The target is the IIA component of a glucose-subfamily phosphotransferase system from Bacillota. Its binding site is a patch of hydrophobic side chains and histidines, bordered by aspartates.

Target sequence: MFGSLKKLFGGEEKEEKIIAAPVNGTAIPMSQVSDPTFSQEILGKGTAVIPSDGRVVAPADGLVTMVFDTKHAISMQTDNGAELIIHIGLDTVQLKGQYFDAHVAAGDKVKQGDLLLDFDIDKIKEAGYDVTTPVIICNTPQFPKMECVNGMEVKAGETAIIKL

Starting binder, a 76-residue minibinder: GEEEEEESEEERKRRIEELWEEMQRRAPKYGGFSIDDIYILVQMYYEETGNEEKVIEATEEFLEENSEIMKKAEQQ

Modelled complex:
Amino acid sequence: MFGSLKKLFGGEEKEEKIIAAPVNGTAIPMSQVSDPTFSQEILGKGTAVIPSDGRVVAPADGLVTMVFDTKHAISMQTDNGAELIIHIGLDTVQLKGQYFDAHVAAGDKVKQGDLLLDFDIDKIKEAGYDVTTPVIICNTPQFPKMECVNGMEVKAGETAIIKL
Amino acid sequence: GEEEEEESEEERKRRIEELWEEMQRRAPKYGGFSIDDIYILVQMYYEETGNEEKVIEATEEFLEENSEIMKKAEQQ
């Protein structure tokens, strides 16, 4: 009796696939993002983080598939199967790369917690932009049991914000 | 020399910018998509296909498919 209960418990919890926060800050539901592209989830489901600083790290082990030309967004294919976008701020494409410094390029393999990008959070806010950072799972239909976790403080590269 | 010469970084950026401008002209008929939304789509499809006609087709299809949602959100 106890052996089968332990097997059920231990096996499932130990093998859970997660996406960690890519920035330090506060995790919020995607529905609270002020840009409808993100809040209506037309690019996929996910979690947003209101960053407390400007360090962006890999949310999982994987491959960087694209660094957008304006460096305000990065896409990855994670080893656990997600195709994700980290989008730093809202409408920040208009900065045309100003205040962003990428440390990776397309084709780079990364481990969870590796530095991807720095952004100057104070300068971006000063320029009038919202720095809220959506993390989107573009292949959402492949994860019917996905849970988006929010409502708490998060540590970059550590705190799970999406469970696949 | 082959015809398979790789696109220069400058040429790629120019083509993406031209596509972005074209889609900005088309987007209002589908709803309140921002310039950022359109940029995301154009660059994503360009990196996937490398083909300007396919980028236009794919982007416009996406805008149309999400038009009802985006028009409703715009009204709010």

The binder's second helix lies across target F38, L43, F68, H87 and V93, while its first reaches target D69 and its third covers target I42. All structures and binding changes here are computed predictions, not measurements. Each candidate carries substitutions in the binder and is compared with the parent sequence, the best design so far.

We begin with I35K/E52S/E57R. Binder I35 rests against target Q94, while neither glutamate has a steady contact. Together the substitutions make predicted binding much weaker. No reliable pose emerges, so the cause is unclear, though only I35K alters a contact residue.

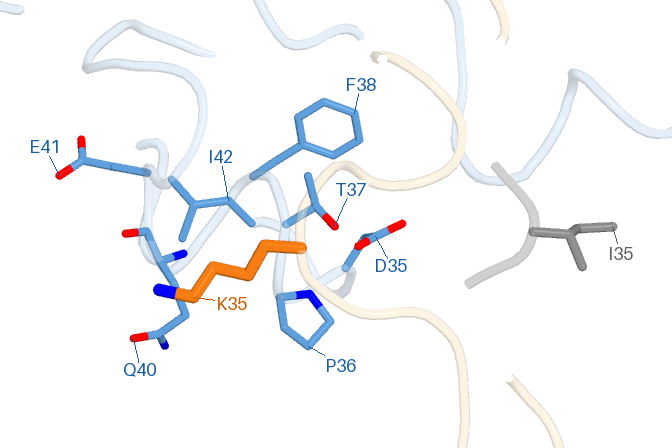
I35K laid onto the parent's pose near target D35, T37 and F38, with the old side chain gray, the new one orange and target residues blue. These views use one predicted model apiece and draw its polar contacts as dashes; the description keeps to bonds found in a majority of the models.

I35L/F62Y changes that same isoleucine and binder F62, which leans on target I42 and L43. The variant's predicted affinity sinks below the parent's. Its placement is uncertain, but a hydroxyl may sit poorly against two aliphatic side chains.

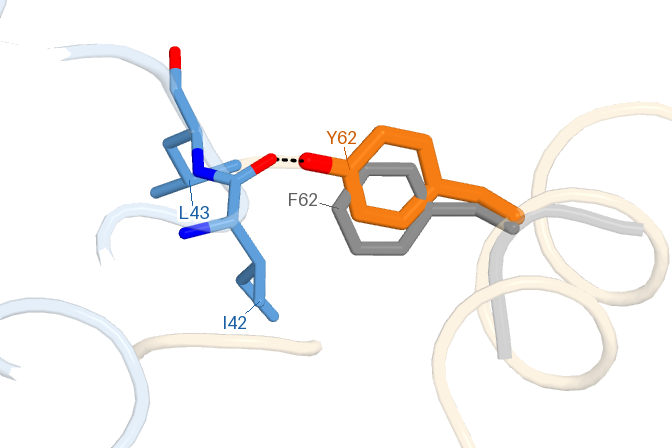
F62Y beside target I42 and L43.

In D37E/Y39L/N66R, binder D37 starts out hydrogen-bonded to target T37, Y39 touches target F68, H72 and V93, and N66 meets target I42. This variant is dropped, with far worse predicted binding. Three contact residues change and no dependable pose remains, so none can be singled out.

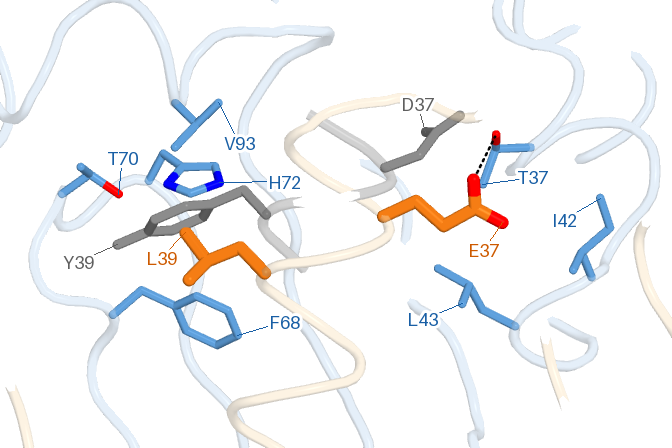
Y39L and D37E with target T37, I42, F68 and H72.

Next comes R12K/F33M/M44S. Binder R12 forms a salt bridge with target D69, F33 grazes target I42, and M44 brushes target M66, F68 and I85. The combination greatly weakens modelled binding. The model cannot place this binder with confidence; shorter reach at 12 or lost hydrophobic bulk at 44 might contribute.

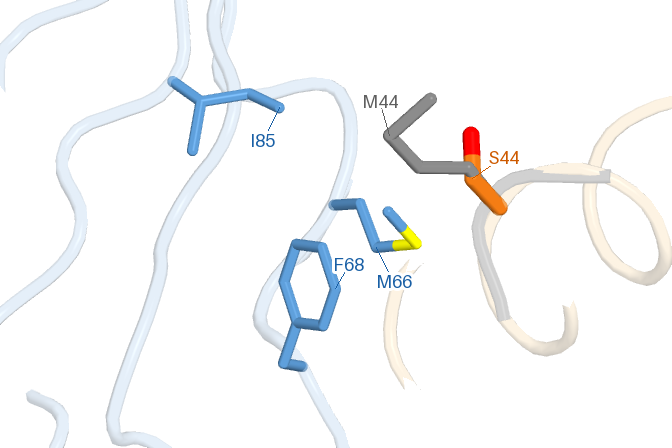
M44S laid onto the parent's pose beside target M66, F68 and I85.

W20T/D37L replaces a tryptophan touching target V93 and the aspartate that bonds to target T37 near the like-charged target D35. Predicted affinity rises far above the parent's, and this becomes the new parent sequence. T20 has no steady contact, but L37 nestles against target T37, I42 and L43. Binder S34 gains hydrogen bonds to target T37, and contact with target F38 passes from binder I40 to D36. Trading a repelled charge for hydrophobic contact plausibly helps, although W20T may share the credit.

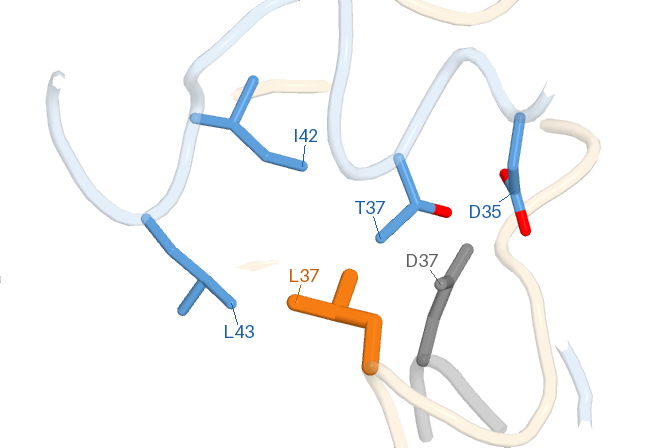
D37L among target D35, T37, I42 and L43.

S34N/Y39F/I40K alters the serine bonded to target T37, the tyrosine that now also bonds to the backbone of target D69 and T70, and an isoleucine against target F68 and H87. The candidate is set aside, as it is predicted to bind much worse. No trustworthy pose is found, but burying lysine against those rings would probably be costly.

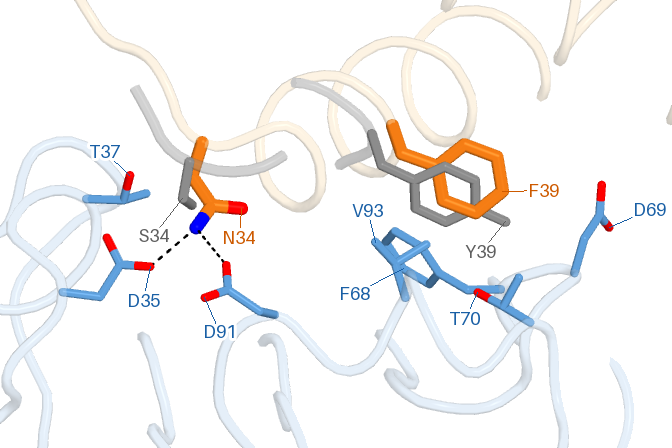
Y39F and S34N near target T37, F68, D69 and T70.

Consider I35K/D36H. Binder I35 touches target V93 and Q94. Binder D36 contacts target F38, H87 and D91, bonding to the D91 backbone despite the nearby negative charges of target D35 and D91. The pair makes computed binding far weaker. K35 holds no steady contact, and H36 bonds to target D35 and touches H87 and V93, giving up the backbone bond. These losses may outweigh any relief from repulsion.

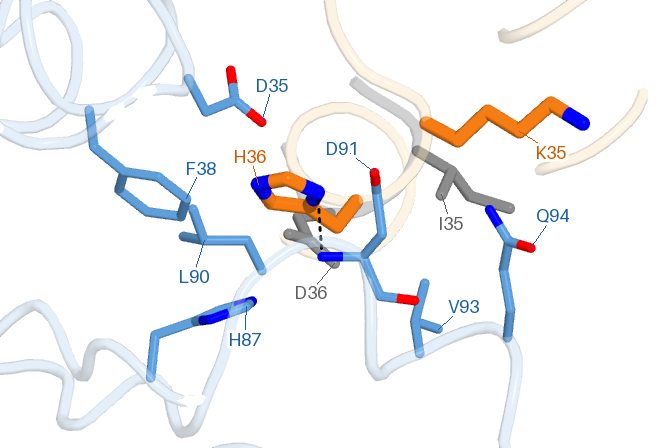
D36H and I35K with target D35, H87, D91 and V93.

S34L/D36L removes the side chains that hydrogen-bond to target T37 and the target D91 backbone. Expected affinity falls well below the parent's. The binder adopts a different pose, with L34 disengaged and L36 against target L43, I85, I136 and C138. The two polar residues may therefore help fix the binder's position.

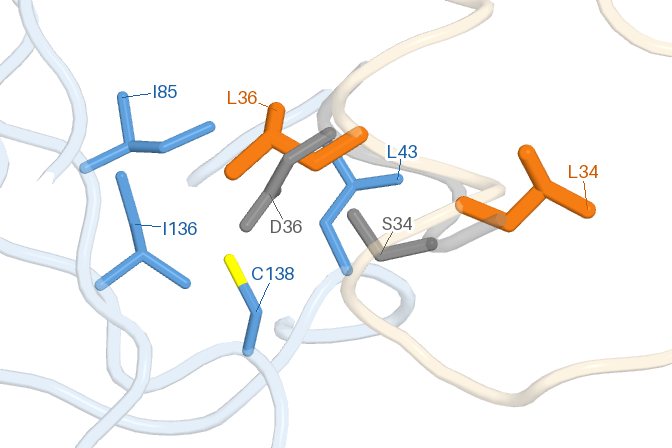
D36L and S34L, with the old binder laid onto the new pose, near target L43, I85, I136 and C138.

E2G/R15K/Y39F changes two residues without steady contacts, plus the tyrosine against target F68, H72 and V93. This variant is kept as the new parent, with better predicted binding. F39 preserves the ring contacts but loses the bonds to the target backbone, while G2 and K15 stay out of the interface. The hydroxyl seems dispensable, yet the contacts do not explain the gain.

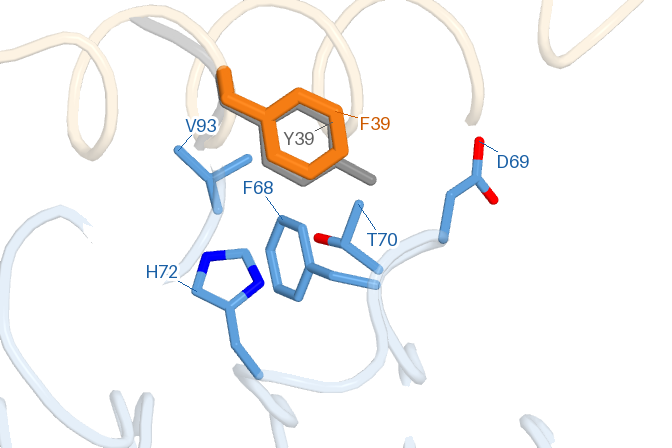
Y39F with target F68, D69, T70, H72 and V93.

K13L/F39E replaces that phenylalanine and a lysine resting on target D69. The changes make predicted binding much weaker. L13 still touches target D69, but E39 retains only target V93. Binder Q43 also loses its side-chain bond to target D69, and S34 its backbone bond to target T37. A carboxylate is probably a poor replacement for a ring beside target F68 and H72.

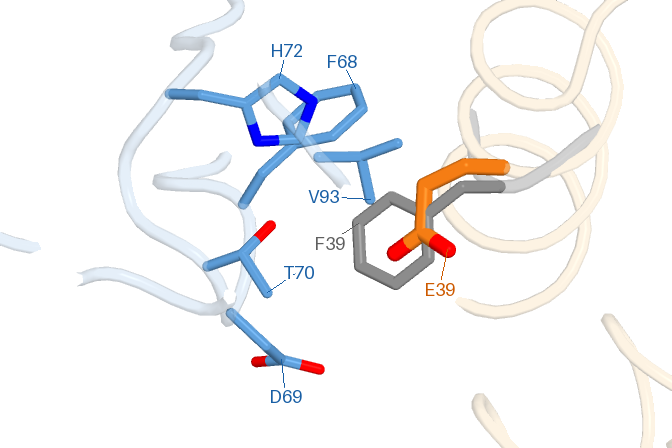
F39E with target F68, H72 and V93.

R12Q/Q43A changes two partners of target D69: the salt-bridging arginine, and a glutamine that bonds to its side chain and backbone while touching target M66 and F68. Modelled affinity slips below the parent's. Q12 has no steady partner and A43 reaches only target F68, so the lost polar contacts are the likely cost.

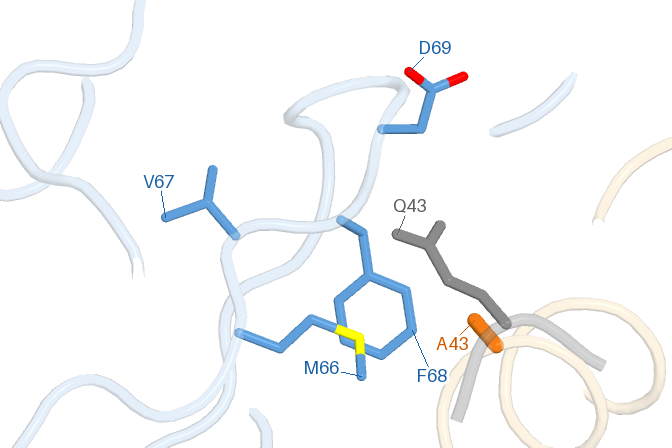
Q43A beside target M66, F68 and D69.

In D36S/M70H/A73S, the outgoing residues are the aspartate by target H87 and D91, a methionine spanning target P36, T37, Q40 and I42, and an alanine against target Q40. The variant is discarded, with far poorer predicted binding. S36 bonds to target D91 and H70 to target Q40, while S73 loses contact. Single hydrogen bonds apparently fail to repay the broad packing surrendered.

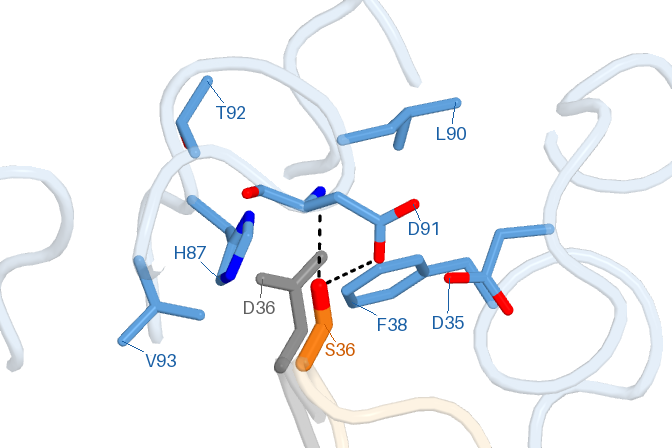
D36S near target F38, H87 and D91.

I40F/Q43L/E47D alters three residues along the second helix: I40 against target F68 and H87, Q43 bonded to target D69, and E47 against target M66. It makes computed binding far weaker. F40 contacts target L43, F68 and I85 but not H87, L43 of the binder touches only target M66, and D47 disengages. The salt bridge from binder R12 and the packing of M44 also vanish, suggesting that the helix sits less snugly.

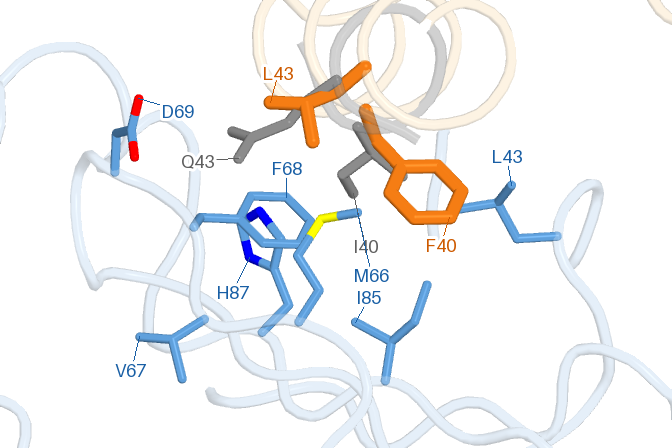
Q43L and I40F with target M66, F68, D69 and H87.

R12Y/F33L/M70L replaces the arginine paired with target D69, a phenylalanine now firmly against target I42, and the broadly contacting methionine. Predicted affinity drops far below the parent's. Y12 merely skims target M66, L33 loses contact, and L70 keeps only target I42. Leucine is hydrophobic too, but seems to lack the reach at either position, and the lost salt bridge may add to the cost.

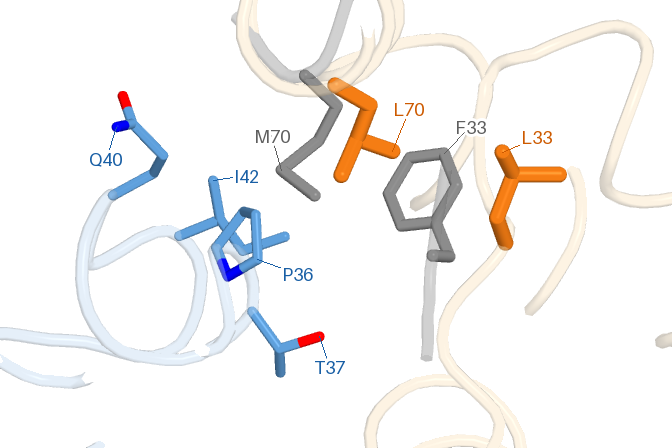
M70L and F33L near target P36, T37, Q40 and I42.

I35S/Q43H/E47L changes the binder's contacts with target V93 and Q94, with target D69, and with target M66, respectively. This candidate is dropped, since it is expected to bind much worse. S35 makes only glancing contact, and H43 keeps the bond to the backbone of target D69 but not to its side chain. L47 touches target T65 and M66, which apparently does not compensate.

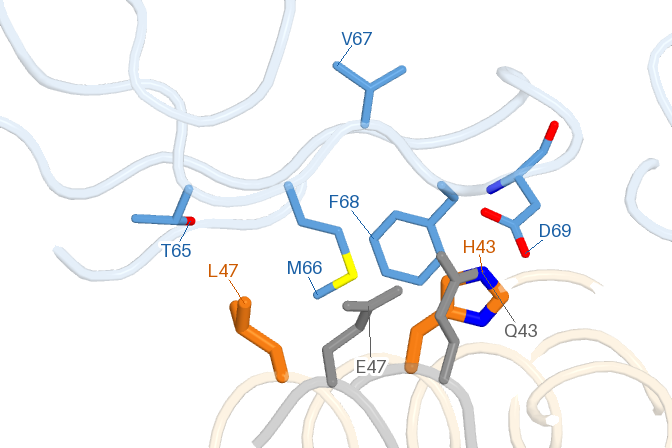
Q43H and E47L with target T65, M66 and D69.

L37I/F39Y varies the leucine against target T37, I42 and L43 and the ring against target F68, H72 and V93. It leaves predicted binding about the same, and the parent stays. I37 loses target I42, while Y39 regains the bonds to the backbone of target D69 and T70. Both positions may tolerate close relatives, or the two effects may cancel.

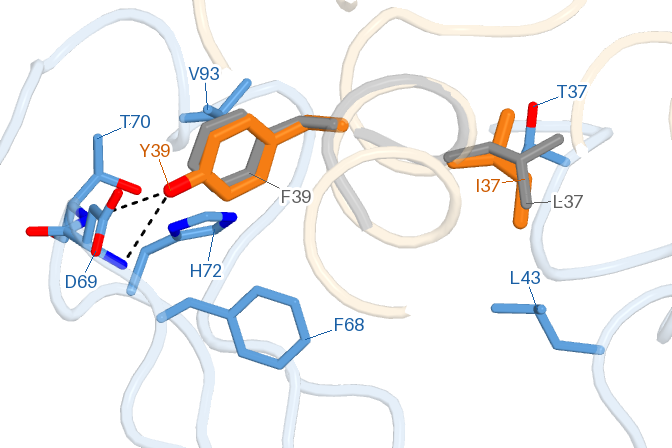
F39Y and L37I with target T37, L43, F68, D69 and T70.

F33L/I69V shortens binder residues touching target I42 and Q40, respectively. Computed affinity sinks below the parent's. V69 still meets target Q40, but L33 again loses contact, and binder S34 loses its backbone bond to target T37. The phenyl ring may help steady this loop.

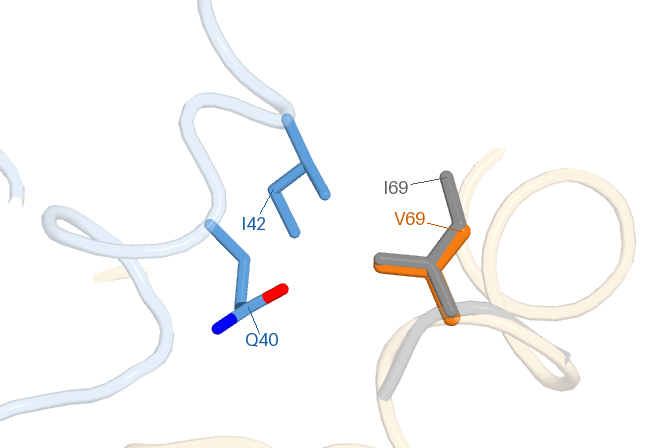
I69V beside target Q40 and I42.

The best design overall carries E2G/R15K/W20T/D37L/Y39F. It has a confidently modelled interface and is predicted to bind far better than the start.

Final sequence: GGEEEEESEEERKRKIEELTEEMQRRAPKYGGFSIDLIFILVQMYYEETGNEEKVIEATEEFLEENSEIMKKAEQQ

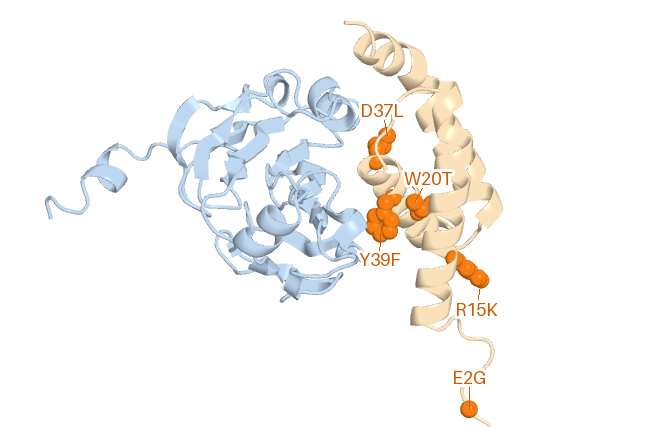
The whole final complex, with the target pale blue, the binder pale orange and side chains that differ from the start as orange spheres.

What does this target want? Because substitutions came in groups, each preference is an inference. The predictions favor a hydrophobic core on the binder's second helix: leucine or isoleucine at 37 against target T37 and L43, phenylalanine or tyrosine at 39 against target F68, H72 and V93, and isoleucines at 35 and 40. Binder F33, F62 and M70 extend this cover over target I42.

Around that core, the predictions favor specific polar partners: binder S34 for target T37, R12 and Q43 for target D69, and D36 for the target D91 backbone, despite its acidic neighbors. They disfavor charges at binder positions 35, 37, 39 and 40, shorter reach at 33 and 70, and exchanging those polar partners for hydrophobic side chains.